Interviewer: The starting design is a nanobody against a bacterial helix-turn-helix conjugative transposon-like domain-containing protein.

Target: MAKDYGYPAYEKIVNASNGNEQAIKEILRFYDGYISKLCLRPFYHENGKVSMRIDEELKGEVQTELMKAMLKFEPKVK

Starting nanobody: QVQLQESGGGLVQAGGSLRLSCAASGSISSLNAVGWYRQAPGKEREFVAAILKIGLILARDSVKGRFTISRDNAKNTVYLQMNSLKPEDTAVYYCAADYPEEYDDYDYWGQGTQVTVSS

A model of the two together, with the target as the first chain:
Amino acid sequence: MAKDYGYPAYEKIVNASNGNEQAIKEILRFYDGYISKLCLRPFYHENGKVSMRIDEELKGEVQTELMKAMLKFEPKVK
Amino acid sequence: QVQLQESGGGLVQAGGSLRLSCAASGSISSLNAVGWYRQAPGKEREFVAAILKIGLILARDSVKGRFTISRDNAKNTVYLQMNSLKPEDTAVYYCAADYPEEYDDYDYWGQGTQVTVSS
Repeated sequence: MAKDYGYPAYEKIVNASNGNEQAIKEILRFYDGYISKLCLRPFYHENGKVSMRIDEELKGEVQTELMKAMLKFEPKVK
Repeated sequence: QVQLQESGGGLVQAGGSLRLSCAASGSISSLNAVGWYRQAPGKEREFVAAILKIGLILARDSVKGRFTISRDNAKNTVYLQMNSLKPEDTAVYYCAADYPEEYDDYDYWGQGTQVTVSS
């Protein structure tokens, strides 16, 4: 059984919003699979087959946006 | 399985606004994320914006400040508010849900809703 079944703890998000580098890295790692899926683009092979591959430049953009979102996160009460 | 239905598309003049809806047949609170994508004729489908279960929002630089994504858990619906629309935003817009621990292609796409922005 995985302890962290899919979601970062609220406290980890608060720590990331305060600039805690370890918390930021952990949240990026947690969402890495999802971000990769957002960045899938078709690749057209010479044989007519289509496969999906990650647009690495786009992935960097989305990772940066997630980092910005973490730093702008405001706890329930402002 | 969750089924998704997009709505809210239409024809609008440049500078106008539209609000897209993505209604889910099941609880969206169990989904890891819900995202919006778009595909213009002759182009690849591309990511537009997503809302994560914990409320964090991702958006492409090209739409930031113009598009706002939000979620209503009671209605099992995710919205994409599109403002200051440009002809370049013309596309079929799709919503898609993400489940944890799934790394293959997207499993849950909607039918798509057409957005057409005229100059």

How does it sit?

Designer: The structures are computed, and every effect comes from comparing predicted interfaces, with nothing measured. Numbering runs sequentially along each chain, without an antibody scheme.

The binder's CDR2 loop supplies a hydrophobic core. Leu52 rests on target Tyr31 and Tyr34, Ile54 on target Ile13 and Tyr31, and Leu56 on target Leu66, Ala69, Met70 and Phe73. Framework Tyr37 and Phe47 cover target Leu38. Salt bridges join binder Glu44, Lys64 and Asp98 to target Arg41, Glu65 and Lys37, respectively.

Interviewer: Will L52G with D98L let the binder engage the target more strongly?

Designer: No, far less strongly, by prediction. Glycine removes the CDR2 side chain lying on target Tyr31 and Tyr34, while leucine in CDR3 cannot form the salt bridge to target Lys37. Either loss could matter, and the mutant has no reliable placement.

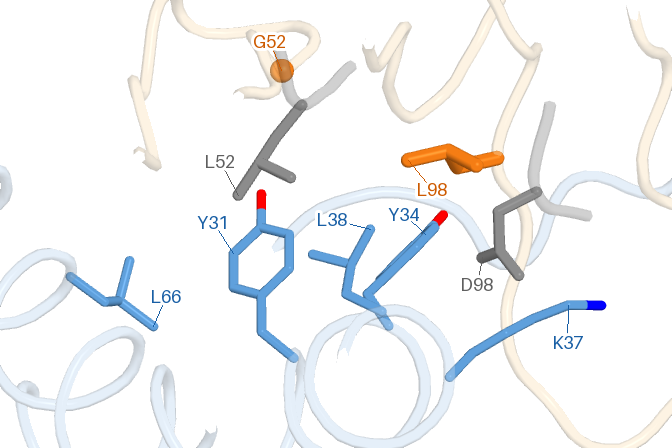
L52G and D98L near target Tyr31, Tyr34 and Lys37, with old side chains gray, new ones orange and target residues blue. Here and below, any dashes link polar atoms that lie close in one sampled model; the discussion ignores those that don't recur across predictions.

Interviewer: Is L56N with Y106W something I'd regret ordering?

Designer: Probably; predicted binding gets much worse. Binder Leu56 lay in a hydrophobic patch that likely suits polar asparagine poorly, and CDR3 Tyr106 leaned on target Lys37. The new pose is too uncertain to read.

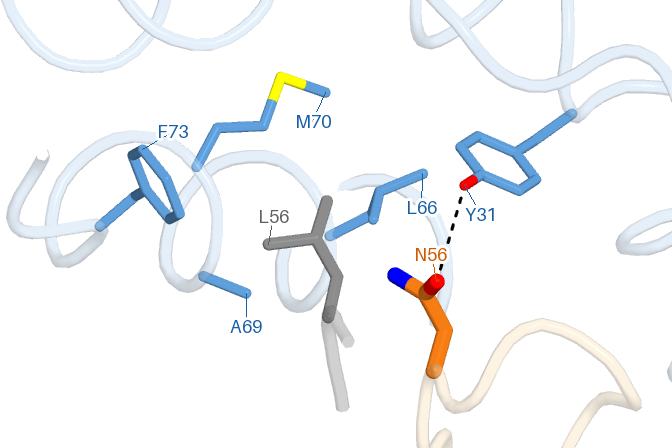
L56N beside target Leu66, Ala69, Met70 and Phe73.

Interviewer: Is binding lost with L31V and G35P?

Designer: Yes, it is expected to decline. In CDR1, Leu31 had no steady contact and Gly35 only grazed target Tyr34. Proline may distort the backbone, but there is no dependable pose to confirm that.

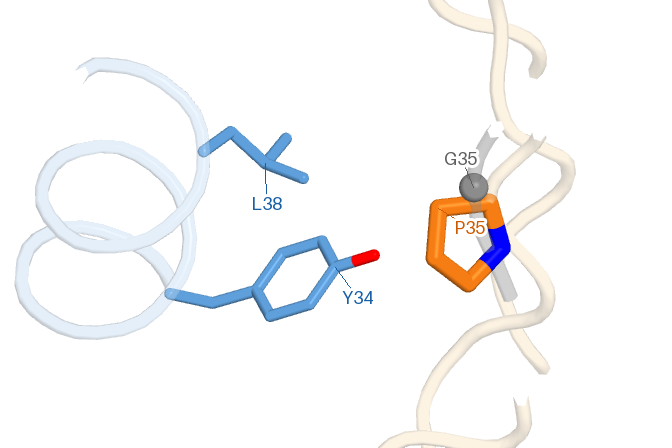
G35P near target Tyr34 and Leu38.

Interviewer: Do K53R and D105E do anything to binding at all?

Designer: Yes, they strengthen it in the prediction. In CDR2, Arg53 packs against target Tyr7 as lysine did, though without its hydrogen bond, and binder Asn32 gains one to target Tyr31. CDR3 position 105 has no steady contact either way, so the cause is unclear. This becomes the best design so far, and both changes carry forward.

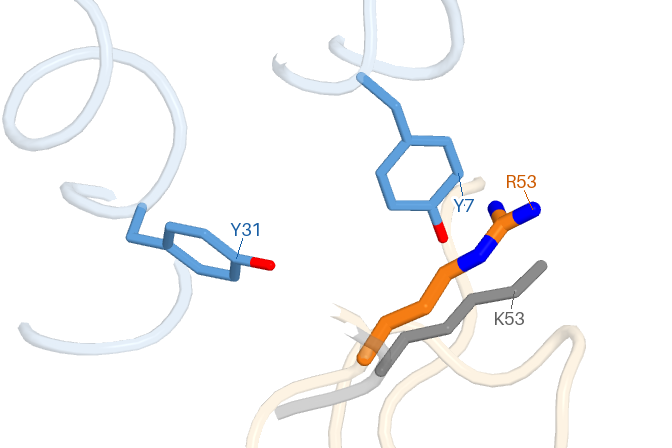
K53R beside target Tyr7 and Tyr31.

Interviewer: Will adding L56F and P100R make it engage more strongly?

Designer: Yes, more strongly, as modelled. Binder Phe56 keeps leucine's partners and also reaches target Ile13, plausibly filling the patch better. CDR3 Arg100 keeps proline's contact with target Tyr7 and adds Phe30. Binder Asn32 switches its hydrogen bond from target Tyr31 to Tyr7. Neither change can be credited alone, and both join the best design so far.

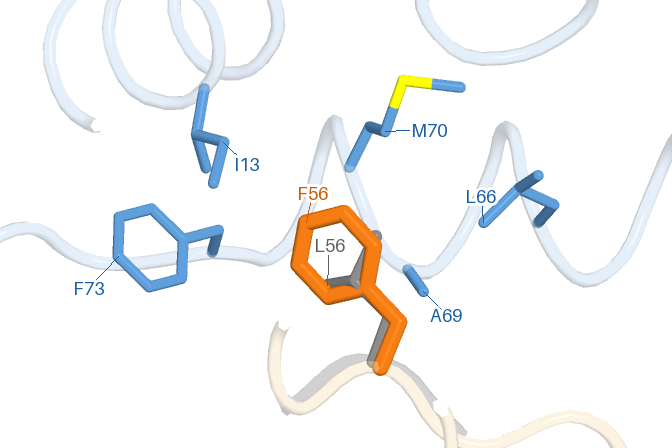
L56F among target Ile13, Leu66, Ala69, Met70 and Phe73.

Interviewer: Would I regret ordering L52Y with R100W on that background?

Designer: Probably; computed binding is far worse. Binder Leu52 sat against target Tyr31 and Tyr34, and Arg100 against target Tyr7 and Phe30. Bulky rings may crowd these aromatic surfaces, though no trustworthy pose emerges.

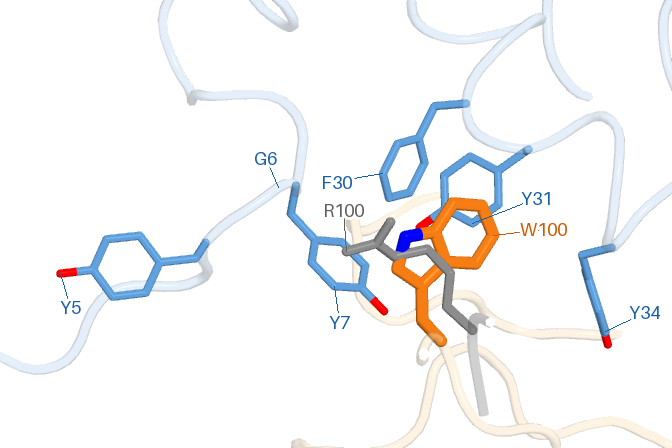
R100W, laid onto the earlier design's pose, near target Tyr7 and Phe30.

Interviewer: Is binding lost with R53V and D98R?

Designer: Yes, predicted binding falls steeply. In the best design so far, binder Arg53 and Asp98 form salt bridges with target Asp4 and Lys37. Valine cannot keep the first, and arginine could turn the second into repulsion. The mutant's placement is unresolved.

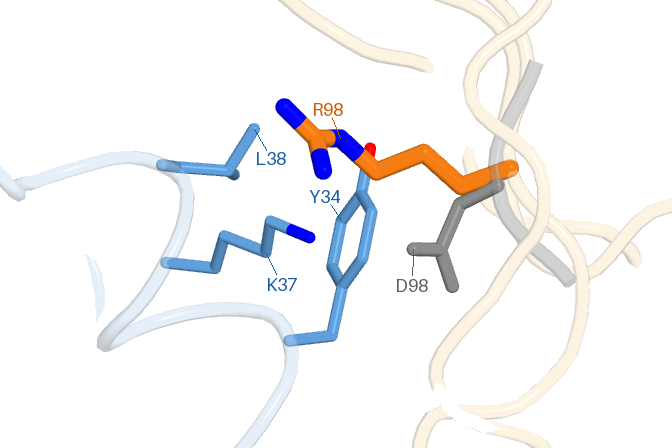
D98R near target Tyr34, Lys37 and Leu38.

Interviewer: Does L31I with R53G do anything?

Designer: Yes, it weakens modelled binding. Binder position 31 just brushes target Tyr7 either way. Gly53 gives up arginine's contacts with target Asp4 and Tyr7, which seems the likelier cost. Binder Asn32 also loses its hydrogen bond.

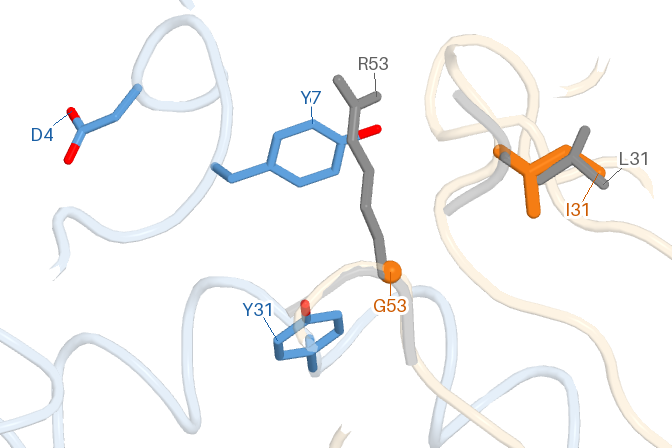
L31I and R53G near target Asp4, Tyr7 and Tyr31.

Interviewer: Will R100M with D107L give a stronger hold?

Designer: No, a weaker one is predicted. Binder Met100 still meets target Tyr7 and Phe30, but CDR3 Leu107 trades a salt bridge with target Lys37 for packing against Lys37 and Tyr34, perhaps a poor exchange. The hydrogen bond from binder Asn32 goes too.

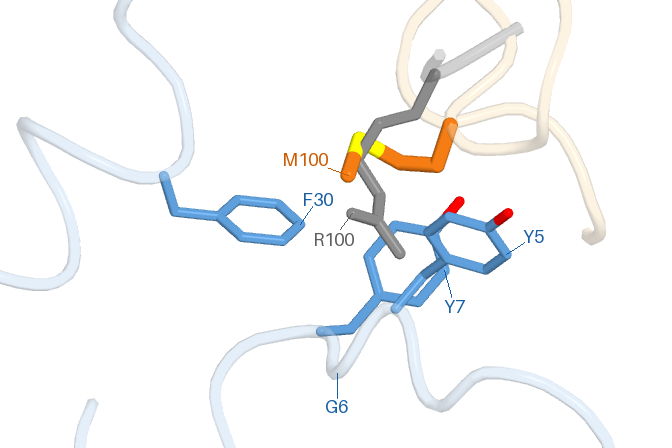
R100M beside target Tyr5, Tyr7 and Phe30.

Interviewer: Would I regret ordering F56I with A59Y?

Designer: Probably; expected binding gets far worse. The smaller binder Ile56 no longer reaches target Ile13 or Phe73. CDR2 Ala59 skimmed target Glu61 and Glu65, whereas tyrosine finds no steady partner. Neighbouring binder Arg60 loses target Leu58 and its salt bridge to Glu61.

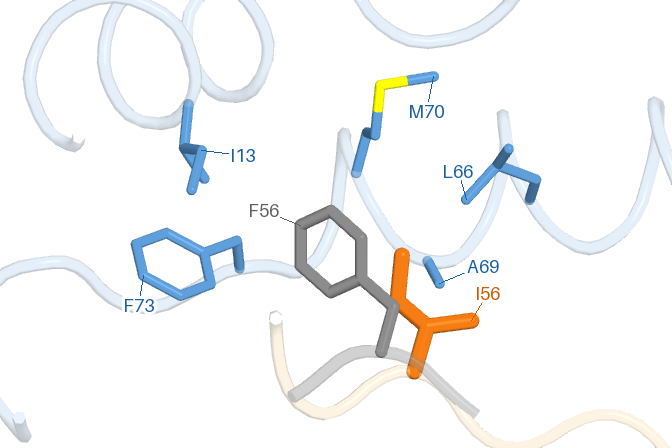
F56I among target Ile13, Leu66, Met70 and Phe73.

Interviewer: Is binding lost with R53L and R100A?

Designer: Yes, the computed decline is large. The binder's two arginines covered target Asp4, Tyr7 and Phe30, and neither replacement holds a steady contact, perhaps for lack of reach and charge. Binder Asn32 lets go of target Tyr7 as well.

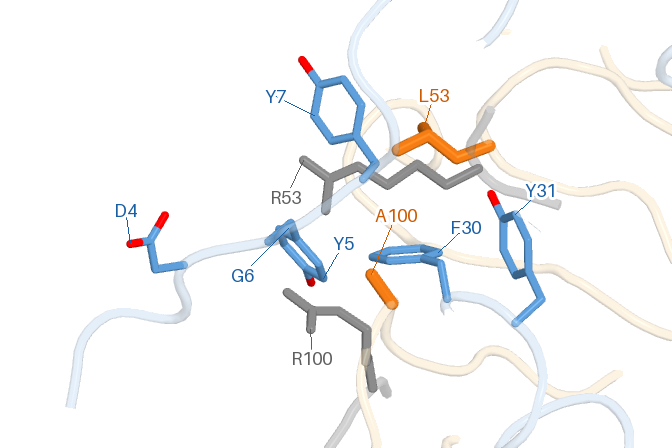
R53L and R100A near target Asp4, Tyr7 and Phe30.

Interviewer: Do L52I and R53Y affect binding at all?

Designer: Yes, they are predicted to weaken it greatly. Binder Ile52 keeps target Tyr31 but loses Tyr34, suggesting that leucine's shape matters. Binder Tyr53 stays against target Tyr7 without the bridge to Asp4. Nearby, binder Ile54 comes off target Tyr31.

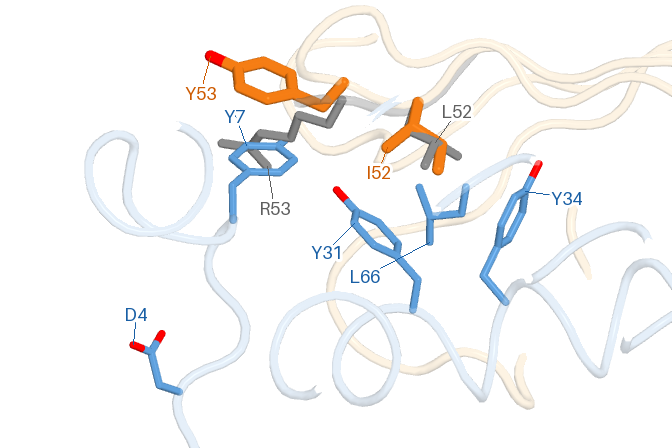
L52I and R53Y near target Asp4, Tyr7, Tyr31 and Tyr34.

Interviewer: Will N32D with R100M engage the target more strongly?

Designer: No, less strongly in the prediction. CDR1 Asp32 lies against target Tyr7 without asparagine's hydrogen bond, while binder Met100 leaves that tyrosine to sit on target Phe30, Tyr31 and Tyr34. Binder Ala50 loses target Tyr34, and binder Arg60 its salt bridge, so the cost may be spread out.

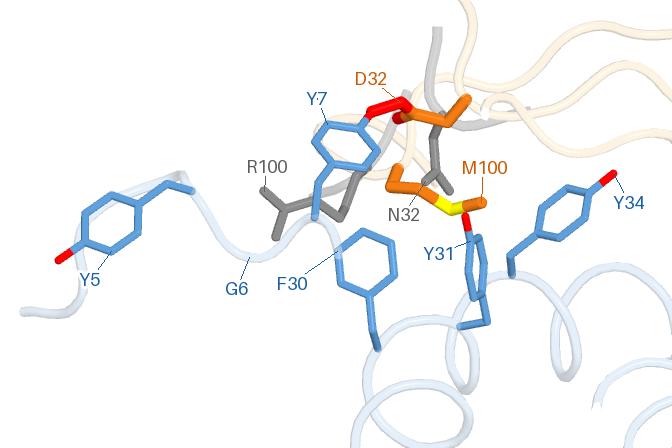
N32D and R100M near target Tyr7, Phe30, Tyr31 and Tyr34.

Interviewer: Is R53L with I54L an order I'd regret?

Designer: Probably; modelled binding gets worse. Binder Leu53 touches target Tyr7 but cannot pair with Asp4. Binder Leu54 swaps target Ile13 for Pro8 and adds a backbone hydrogen bond to target Tyr31, while binder Asn32 loses its own bond. The gains apparently don't cover the losses.

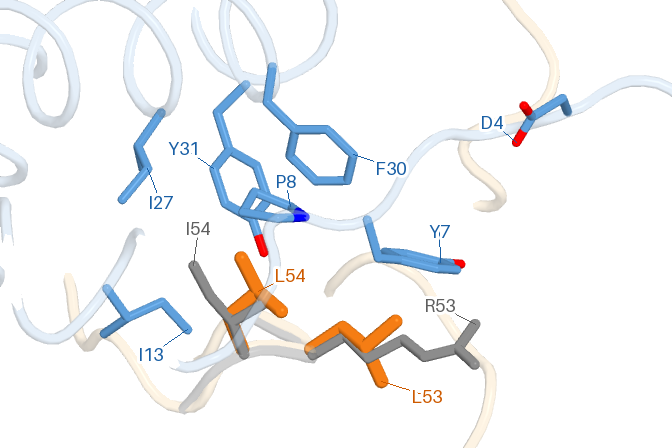
R53L and I54L near target Asp4, Tyr7, Pro8, Ile13 and Tyr31.

Interviewer: Is binding lost with F56V and R100Y?

Designer: Yes, it is predicted to drop sharply. Of the whole patch that phenylalanine covered, binder Val56 keeps only target Ala69. Binder Tyr100 retains target Tyr7 and Phe30, so I suspect the underfilled patch, though the changes aren't separated.

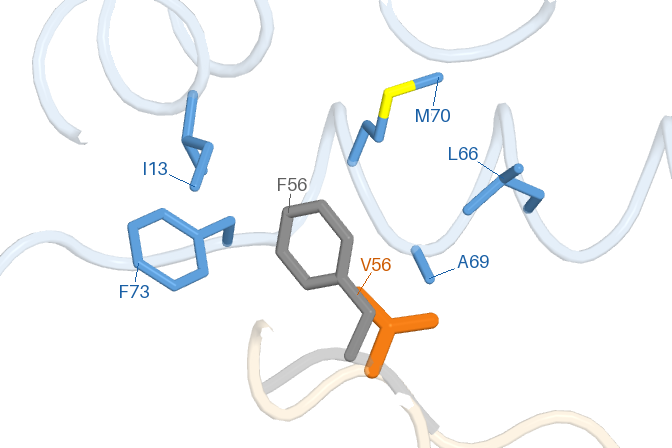
F56V among target Ile13, Leu66, Ala69, Met70 and Phe73.

Interviewer: Does N32D with R53K do anything to binding?

Designer: Yes, computed binding is much weaker. Binder Asp32 keeps the hydrogen bond to target Tyr7, and Lys53 still lies against that ring but loses the bridge to target Asp4. A new negative charge near the aromatic surface may be costly, but the contacts don't explain so large a fall.

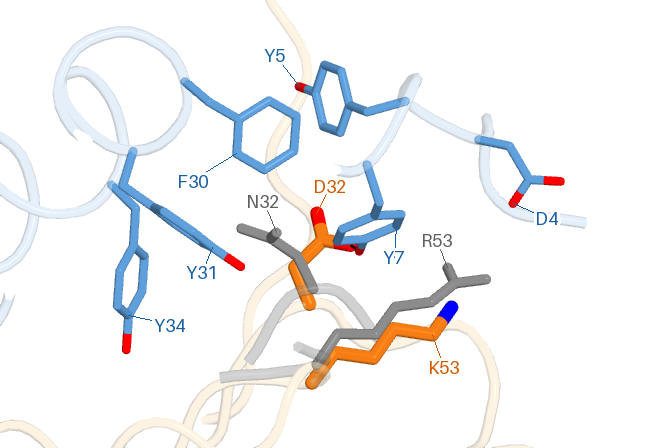
N32D and R53K near target Asp4, Tyr7 and Tyr31.

Interviewer: Will R53K with I57T let the binder engage more strongly?

Designer: Yes, more strongly, by prediction. Binder Lys53 again keeps target Tyr7 and loses Asp4, while CDR2 position 57 only grazes target Ala69 before and after. These contacts don't account for the gain, but the Asp4 bridge appears dispensable here. Both changes enter the best design so far.

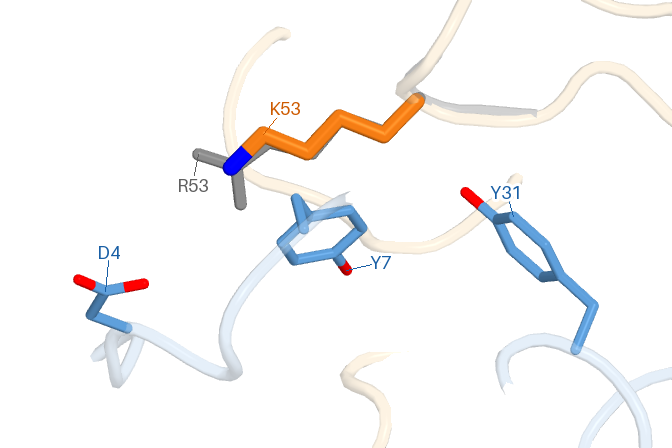
R53K beside target Asp4, Tyr7 and Tyr31.

Interviewer: Would I regret adding A33E and F56I to that?

Designer: Probably; predicted binding worsens. CDR1 Glu33 keeps alanine's contact with target Tyr34 and adds hydrogen bonds to target Tyr7 and Tyr31. However, binder Ile56 loses target Ile13 and Phe73, binder Asn32 its hydrogen bond, and binder Ala50 its packing. Extra polar contacts may not repay those losses.

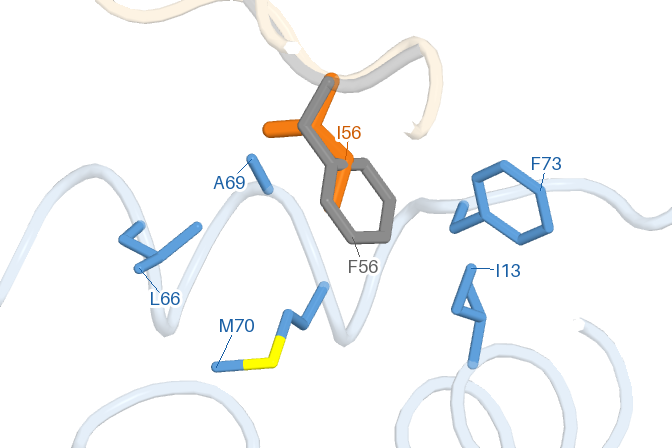
F56I beside target Ile13, Leu66, Ala69 and Phe73.

Interviewer: Is binding lost with F56I and A59Y on this newer background?

Designer: Yes, modelled binding declines. Binder Ile56 again misses target Ile13 and Phe73, and Tyr59, like alanine, merely skims target Glu65. Binder Asp61 also loses its packing and backbone hydrogen bond with target Glu61.

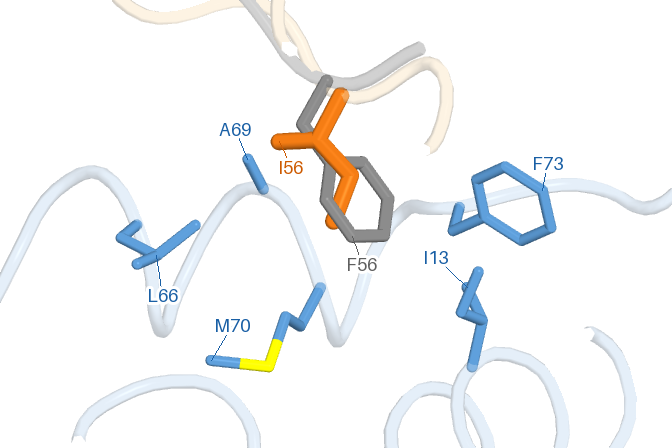
F56I among target Ile13, Ala69, Met70 and Phe73.

Interviewer: Which design comes out best overall?

Designer: The one carrying L56F, I57T, P100R and D105E, with position 53 back at lysine. It is predicted to bind far better than the start, and its interface is modelled with confidence.

Final nanobody: QVQLQESGGGLVQAGGSLRLSCAASGSISSLNAVGWYRQAPGKEREFVAAILKIGFTLARDSVKGRFTISRDNAKNTVYLQMNSLKPEDTAVYYCAADYREEYDEYDYWGQGTQVTVSS

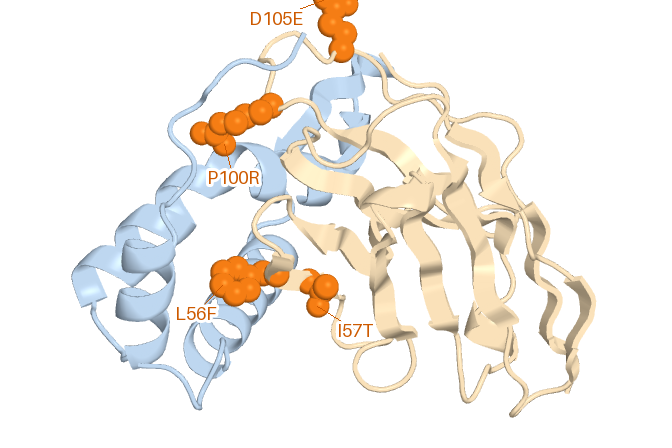
The final complex, with the target pale blue, the binder pale orange and side chains that differ from the start as orange spheres.

Interviewer: So what does this target want from a binder?

Designer: The predictions favor a hydrophobic CDR2 of the proper shape: Leu52 on target Tyr31 and Tyr34, Ile54 on target Ile13 and Tyr31, and a large aromatic Phe56 reaching target Ile13 and Phe73. Framework Tyr37 and Phe47 extend that surface, though they were never varied.

Around the core, they favor neutral binder Asn32 bonding to target Tyr7, and acidic binder Asp98 and Asp107 for the region around target Lys37. Long, positive side chains suit binder positions 53 and 100. In the final design, Lys53 lies on target Tyr7, while Arg100 rests on target Tyr5 and Phe30 and hydrogen bonds to the latter's backbone. Binder Glu44 and Lys64 keep their salt bridges.

On the binder, they disfavor smaller or polar residues at 56, reshaping 52, uncharged residues at 53, acids at 32 or 33, proline at 35, tyrosine at 59, and removing the acids at 98 or 107. Every mutant carries two changes, so each single-position preference remains an inference.